Antibody mutants against a bacterial rRNA maturation factor

The target, a bacterial rRNA maturation factor: MIKVLVTKQSNYPVKVPAIKKKLADFFTQKGIVSDAEVTVAIVGEKKMKEIGAKYLKDGKLHNVLSFVAEDVKGKFVYPPDDKIRLGEIIVCYPVAVKESIEEGVLIDERVYELIEHGALHLLGFHHEDQV

The starting antibody Fv, numbered sequentially along each chain: VH: QVQLVQSGAEVKKPGASVKVSCKASGYTFTKKTMHWVRQAPGQGLEWMGRISPSQGITKYAPRLQDRVTMTRDTSTSTVYMELSSLRSEDTAVYYCARAGDGPTGMDYWGQGTTVTVSS VL: DVVMTQSPLSLPVTLGQPASISCKSSQSLEYYDGRYFLNWFQQRPGQSPRRLIYEVSNRDSGVPDRFSGSGSGTDFTLKISRVEAEDVGVYYCMQTVHTPYTFGQGTRLEIK

The two are predicted to dock like this:
Amino acid sequence: MIKVLVTKQSNYPVKVPAIKKKLADFFTQKGIVSDAEVTVAIVGEKKMKEIGAKYLKDGKLHNVLSFVAEDVKGKFVYPPDDKIRLGEIIVCYPVAVKESIEEGVLIDERVYELIEHGALHLLGFHHEDQV
Amino acid sequence: QVQLVQSGAEVKKPGASVKVSCKASGYTFTKKTMHWVRQAPGQGLEWMGRISPSQGITKYAPRLQDRVTMTRDTSTSTVYMELSSLRSEDTAVYYCARAGDGPTGMDYWGQGTTVTVSS
Amino acid sequence: DVVMTQSPLSLPVTLGQPASISCKSSQSLEYYDGRYFLNWFQQRPGQSPRRLIYEVSNRDSGVPDRFSGSGSGTDFTLKISRVEAEDVGVYYCMQTVHTPYTFGQGTRLEIK
Repeated sequence: MIKVLVTKQSNYPVKVPAIKKKLADFFTQKGIVSDAEVTVAIVGEKKMKEIGAKYLKDGKLHNVLSFVAEDVKGKFVYPPDDKIRLGEIIVCYPVAVKESIEEGVLIDERVYELIEHGALHLLGFHHEDQV
Repeated sequence: QVQLVQSGAEVKKPGASVKVSCKASGYTFTKKTMHWVRQAPGQGLEWMGRISPSQGITKYAPRLQDRVTMTRDTSTSTVYMELSSLRSEDTAVYYCARAGDGPTGMDYWGQGTTVTVSS
Repeated sequence: DVVMTQSPLSLPVTLGQPASISCKSSQSLEYYDGRYFLNWFQQRPGQSPRRLIYEVSNRDSGVPDRFSGSGSGTDFTLKISRVEAEDVGVYYCMQTVHTPYTFGQGTRLEIK
């Protein structure tokens, strides 16, 4: 069973149950057969700039960032269980909205596209023009 | 003066692949999703999928997802659509079309590329 | 997949008379914010499609005001108040709420 934890800053209107189902299905398709957990955080611009400054030292505003569990330097304490921790995916909602308008897709579609892009990174897949 | 200029007509045998190009000009290429739509002779329009040029993120129609690949080259402002394992049913005009603002379909269309798959 | 059903499929109209094309979806096209993403395209003979109407009722730049769109839920209509010779072609509705995006079958408009 793949457990998807979604947290969001502010009251951003995202479809949390749909995100959980789609992302769990995605990891299952990629061959995750063990009990696993992934965290998705929906954040604002200020928080995303803070994360970029702290962990990437660039201070840039990113649309999505992902961190494998080993990269989380003890700032999150996982419950004692046998679950595989895939890591964290962080999406900047205001950037996703801007991109959805410019690129001509629904906000929900763009948010999920960024989440899936981050999920590929947790699994070790890279796109050449990934930021 | 947005322009989308597609590659020329193709004739293919069943089982082959075809790759159609679409060169964009007159706007910031990486800011707009590109769609591919096909039209079989005398038939309606079928959405094949889309690509976001900035990161190469794609979404394909489920019925084609096993055979279609969309890519882009940001240095030449060009998108590509490749369809493999061609069948006679794939005979169609293939259009690239730029997304409008928001989820409003496509505001500019290429001239179309005729692909003929003959047995 | 959302099925888009147009009627009529063939629409002969006398020059100068009104025309109306219906488009019905198999699912609601309402987005969570109350907007509907139903769009209309025109394809003149031998040409690429052209967007006429987006988001139910908004005309694209350069589209004459004799074209209008309306509807909600699953039922949408394109109207031409006075058909002109240049309006000959095939008209398609398209929904952009649910992937895969889908078109209606097309309505062929002809002058009697």

All structures and binding changes here are computed predictions, not measurements.

1. Heavy Gly100 lies at the edge of contact with target Ile101 through Gly104, and light Thr99 grazes target Glu109. What happens with phenylalanine in place of Gly100 and serine in place of Thr99? Result: The mutant underperforms in silico, and the starting design remains the incumbent, or best so far. No reliable bound arrangement emerges, so contacts cannot explain the loss. The ring may be too bulky for a glycine site, but neither mutation is tested alone.

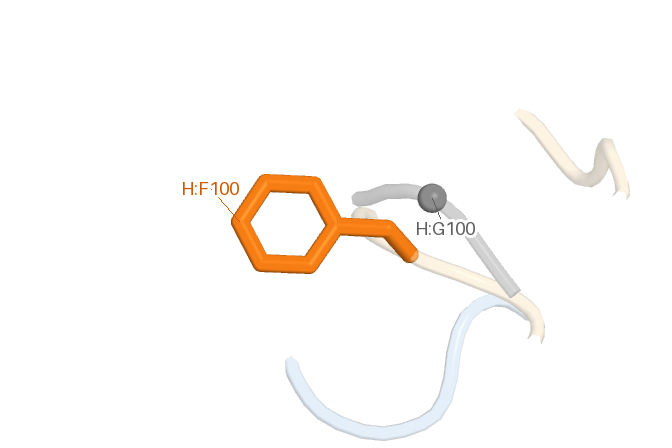
Phenylalanine in place of heavy Gly100, with the old residue gray and the new orange; target residues, blue in close-ups, are too distant to appear here. Only one of the repeated predictions is pictured each time, with dashes for its possible hydrogen bonds; the text follows the consensus of the predictions, so the two can differ.

2. Light Tyr32, in CDR-L1, rests against target Lys15 and Asp108. How does arginine fare in place of Tyr32? Result: A large predicted gain makes this mutant the incumbent. Arginine forms a salt bridge with target Asp108 and a hydrogen bond to the backbone of target Pro13. Pairing opposite charges probably accounts for the benefit in this background.

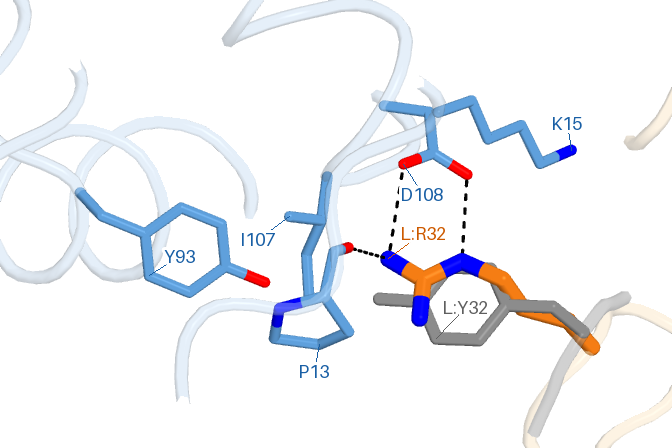
Arginine in place of light Tyr32, with target Pro13, Lys15, Tyr93, Ile107 and Asp108.

3. Heavy Ser54, in CDR-H2, only brushes target Glu103 and Arg110. What does glutamine do in place of Ser54? Result: The mutation is predicted to be harmless but no help, and the incumbent stays. Glutamine also comes near target Asn63 and Glu99, yet every contact remains faint. Extra reach alone seems to add little.

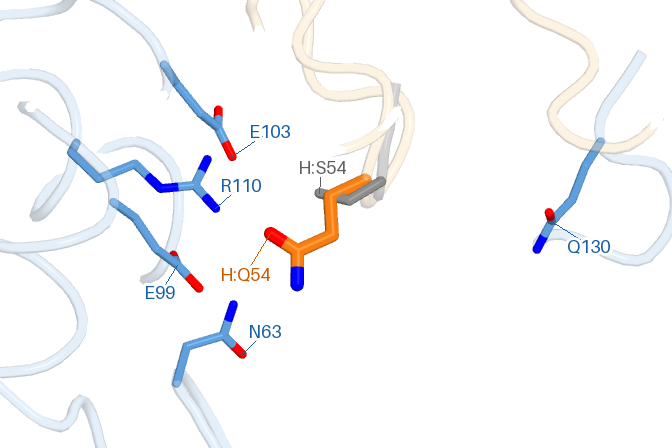
Glutamine in place of heavy Ser54, with target Asn63, Glu99, Glu103 and Arg110.

4. In the same loop, heavy Ile57 leans on target Glu113 and His117, while heavy Ser54 still skims target Glu103 and Arg110. What follows from arginine in place of Ser54 and phenylalanine in place of Ile57? Result: The mutant far outperforms the incumbent in silico, and both mutations are carried forward. Arg54 forms a salt bridge with target Glu103, which loses its hydrogen bond to heavy Ser52. Phe57 spreads across the target's helical residues Arg110, Glu113, Leu114 and His117. Charge pairing and broader packing may both contribute, but this mutant cannot separate them.

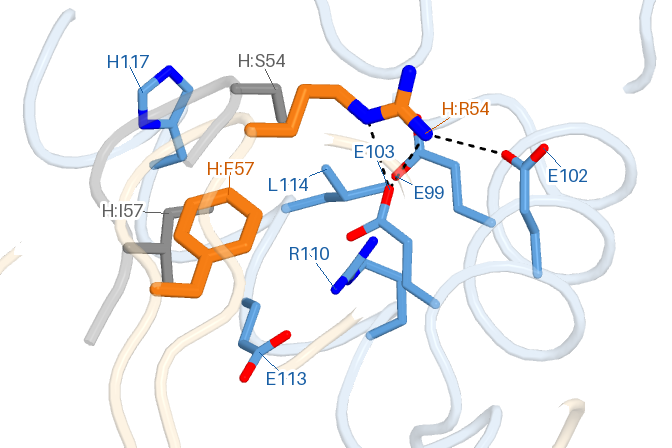
Arginine in place of heavy Ser54 and phenylalanine in place of heavy Ile57, with target Glu103, Arg110, Glu113, Leu114 and His117.

5. Heavy Phe57 now covers target Arg110, Glu113, Leu114 and His117. What is the effect of leucine in place of Phe57? Result: It is predicted to be very harmful, so phenylalanine stays. Leucine still meets target Arg110 and His117 but gives up Glu113 and Leu114, and heavy Gln55 loses its hydrogen bond to His117. Since both side chains are hydrophobic, the ring's breadth and flatness are probably what suit this surface.

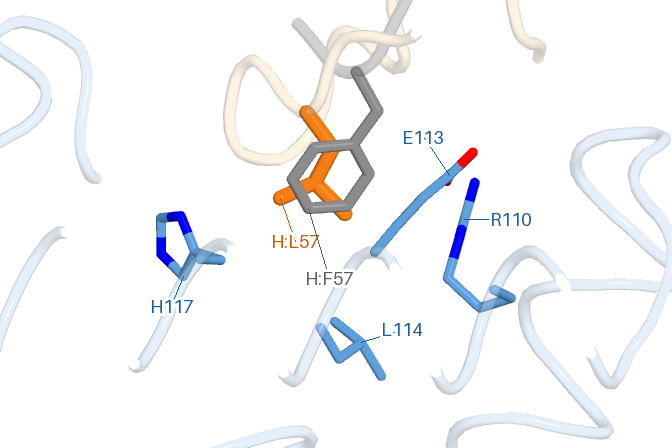
Leucine in place of heavy Phe57, with target Arg110, Glu113, Leu114 and His117.

6. Heavy Asp101, in CDR-H3, makes only glancing contact with target Ile101 and Glu102. How does isoleucine compare in place of Asp101? Result: Predicted binding is about the same, and the incumbent stands. The new side chain settles against target Ile101, but this hydrophobic contact may be too peripheral to matter.

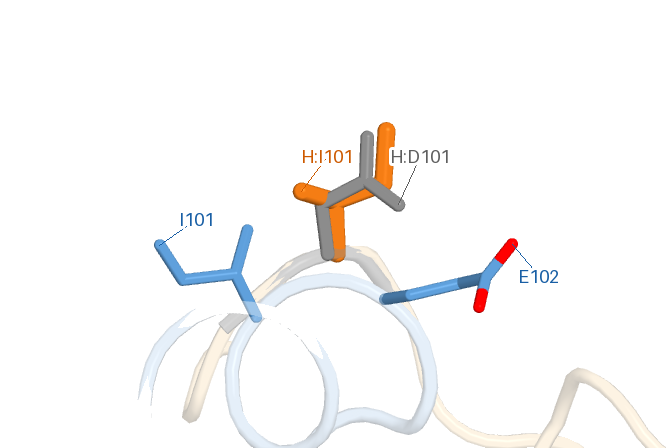
Isoleucine in place of heavy Asp101, with target Ile101 and Glu102.

7. Heavy Pro103 sits against Leu106 in a target loop. What happens with aspartate in place of Pro103? Result: The mutant matches the incumbent in silico and is not kept. Aspartate merely grazes target Gly104, but neighbouring heavy Thr104 now lies against target Gly104, Val105 and Leu106. That shift may make up for the missing proline contact.

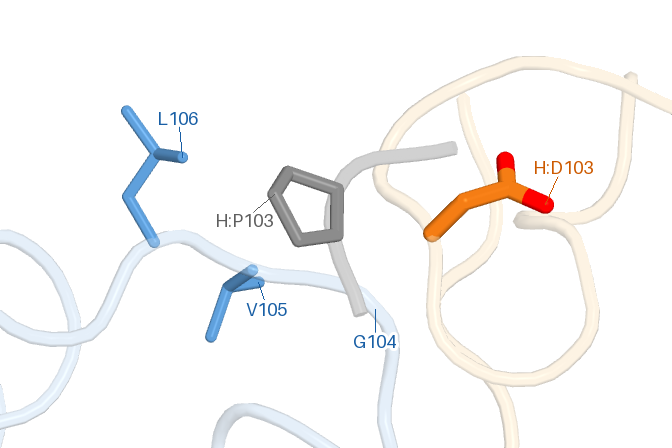
Aspartate in place of heavy Pro103, with target Gly104, Val105 and Leu106.

8. In the incumbent, light Arg32 hydrogen-bonds to target Tyr93 and the Pro13 backbone, rests on target Ile107 and pairs with target Asp108. What comes of restoring tyrosine in place of Arg32? Result: The mutation is predicted to be harmless, though arginine is retained. Tyrosine lies against target Pro13 and Ile107, while light Tyr31 and light Tyr101 lose hydrogen bonds to target Asp108 and Glu109, respectively. The contacts do not explain the contrast with mutant 2. Perhaps the remodelled CDR-H2 makes the interface less dependent on this position.

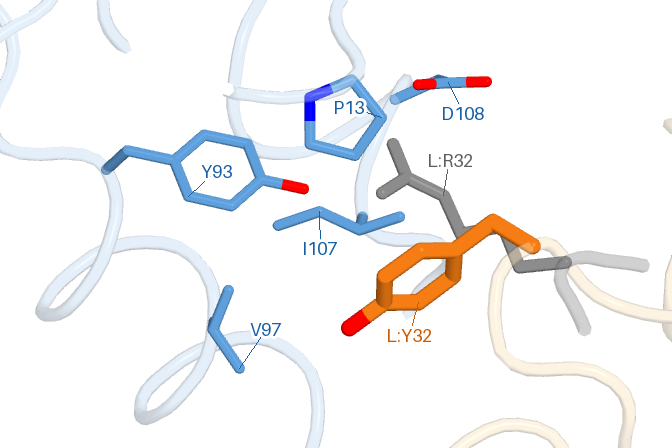
Tyrosine in place of light Arg32, with target Pro13, Tyr93, Val97, Ile107 and Asp108.

9. In CDR-H1, heavy Thr30 scarcely reaches target Glu103, and heavy Lys31 lies along target Glu102 in a salt bridge. What do aspartate in place of Thr30 and serine in place of Lys31 do together? Result: There is neither a predicted gain nor a loss, and the incumbent holds. Asp30 stays at the margin, while Ser31 touches target Glu102 without the charge pair. That salt bridge appears dispensable, as those exposed to water often are.

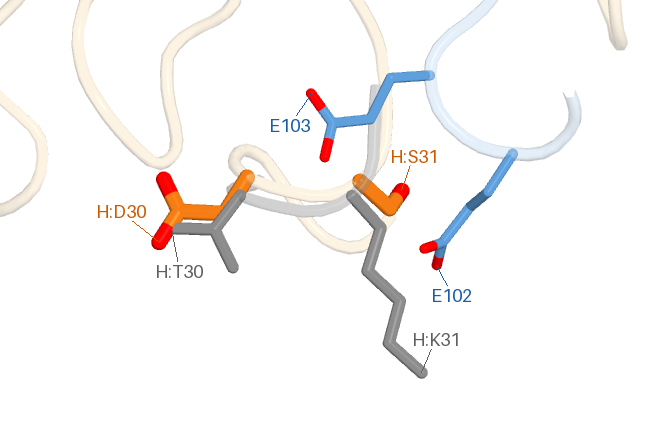
Aspartate in place of heavy Thr30 and serine in place of heavy Lys31, with target Glu102 and Glu103.

10. Heavy Gln55 hydrogen-bonds to target Asn63 and His117. How does serine fare in place of Gln55? Result: A predicted loss leaves the incumbent unchanged. Serine contacts target Val131 but makes neither bond. Heavy Phe57 also slips off target Arg110 and Leu114, and heavy Ser52 loses its hydrogen bond to that arginine. Glutamine's longer, amide-tipped side chain probably helps seat the whole loop.

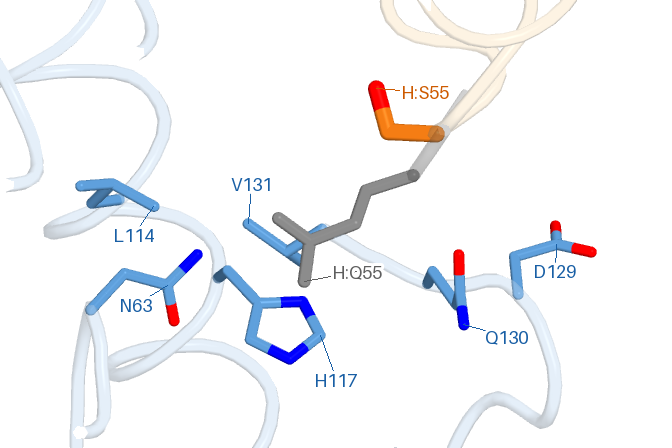
Serine in place of heavy Gln55, with target Asn63, Leu114, His117 and Val131.

11. Heavy Ser52 hydrogen-bonds to target Arg110, and heavy Phe57 spans target Arg110, Glu113, Leu114 and His117. What follows from glutamine in place of Ser52 and isoleucine in place of Phe57? Result: The pair underperforms badly in silico and is dropped. Gln52 touches and hydrogen-bonds to target Glu103, whose backbone loses its bond to the backbone of heavy Thr33. Ile57 keeps only target Glu113. Given mutant 5, losing the ring is a likely cause, though Gln52 may share the blame.

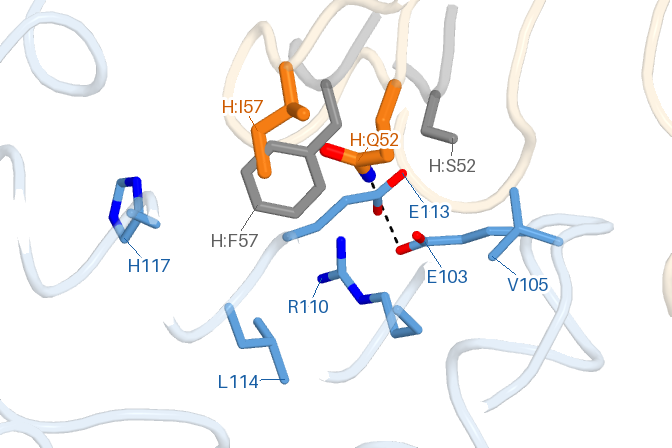
Glutamine in place of heavy Ser52 and isoleucine in place of heavy Phe57, with target Glu103, Arg110, Glu113, Leu114 and His117.

12. Heavy Thr30 lies on the fringe of target Glu103. What does lysine do in place of Thr30? Result: The mutation is predicted to be neutral, and threonine stays. Despite its complementary charge, lysine forms no salt bridge, probably because the position is too remote.

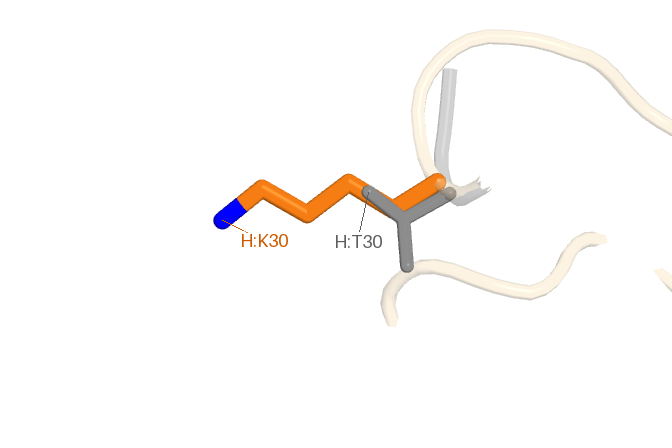
Lysine in place of heavy Thr30, with no target residue near enough to draw.

13. With heavy Thr30 still just skirting target Glu103, how does histidine compare in place of Thr30? Result: In silico the mutant is level with the incumbent, which is kept. Histidine's contact is equally faint, again suggesting that this side chain contributes little.

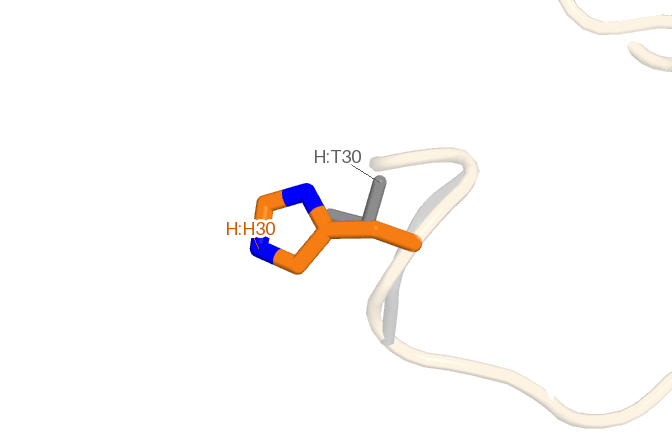
Histidine in place of heavy Thr30, with no target residue close enough to show.

14. Heavy Gln55 bonds to target Asn63 and His117, while heavy Ala99 lightly touches target Glu103 and Gly104. What happens with tyrosine in place of Gln55 and glycine in place of Ala99? Result: The predicted loss is large, and neither mutation is kept. Tyr55 hydrogen-bonds to target Asn63 and Glu99 and leans on the latter, but lacks the bond to target His117. Gly99 has no stable contact, and light Tyr101 loses its bond to target Glu109. A redirected CDR-H2 or a floppier CDR-H3 could be responsible, and the two cannot be told apart here.

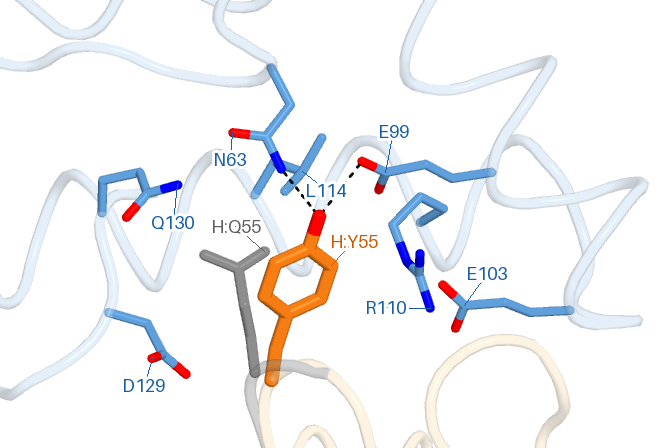
Tyrosine in place of heavy Gln55, with target Asn63, Glu99, Glu103, Arg110 and Leu114.

The best design overall is mutant 4, which carries light Arg32, heavy Arg54 and heavy Phe57 and far outperforms the start in silico: VH: QVQLVQSGAEVKKPGASVKVSCKASGYTFTKKTMHWVRQAPGQGLEWMGRISPRQGFTKYAPRLQDRVTMTRDTSTSTVYMELSSLRSEDTAVYYCARAGDGPTGMDYWGQGTTVTVSS VL: DVVMTQSPLSLPVTLGQPASISCKSSQSLEYRDGRYFLNWFQQRPGQSPRRLIYEVSNRDSGVPDRFSGSGSGTDFTLKISRVEAEDVGVYYCMQTVHTPYTFGQGTRLEIK

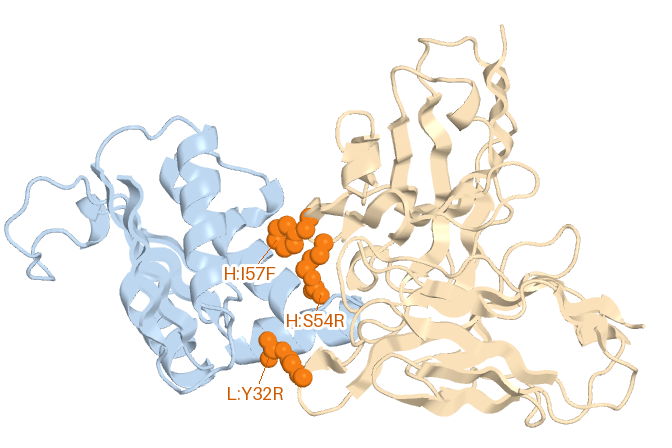
The final complex, with the target pale blue, the antibody pale orange and the side chains that differ from the start as orange spheres.

Against this target, the predictions favor a CDR-H2 that fits closely against the helical surface from target Arg110 to His117. That calls for a broad aromatic ring at heavy 57 and a glutamine at heavy 55 that reaches target Asn63 and His117. They also favor arginine facing acidic residues, at light 32 for target Asp108 and heavy 54 for target Glu103. However, the first matters little once CDR-H2 is remodelled, and the second is never tested alone.

The modelled interface also rests on residues that are never varied. Heavy Arg50 pairs with target Glu109 and Glu113, heavy Lys32, Thr33 and Gly102 bond to the target backbone from Ile101 to Glu103, and light Tyr31 engages target Leu106 through Asp108.

Heavy positions 30, 31, 101 and 103 tolerate the mutations tried but gain nothing from them. The predictions disfavor aliphatic side chains at heavy 57 and serine at heavy 55. Glutamine at heavy 52, tyrosine at heavy 55, glycine at heavy 99, phenylalanine at heavy 100 and serine at light 99 deserve caution, although each underperforms only as part of a pair.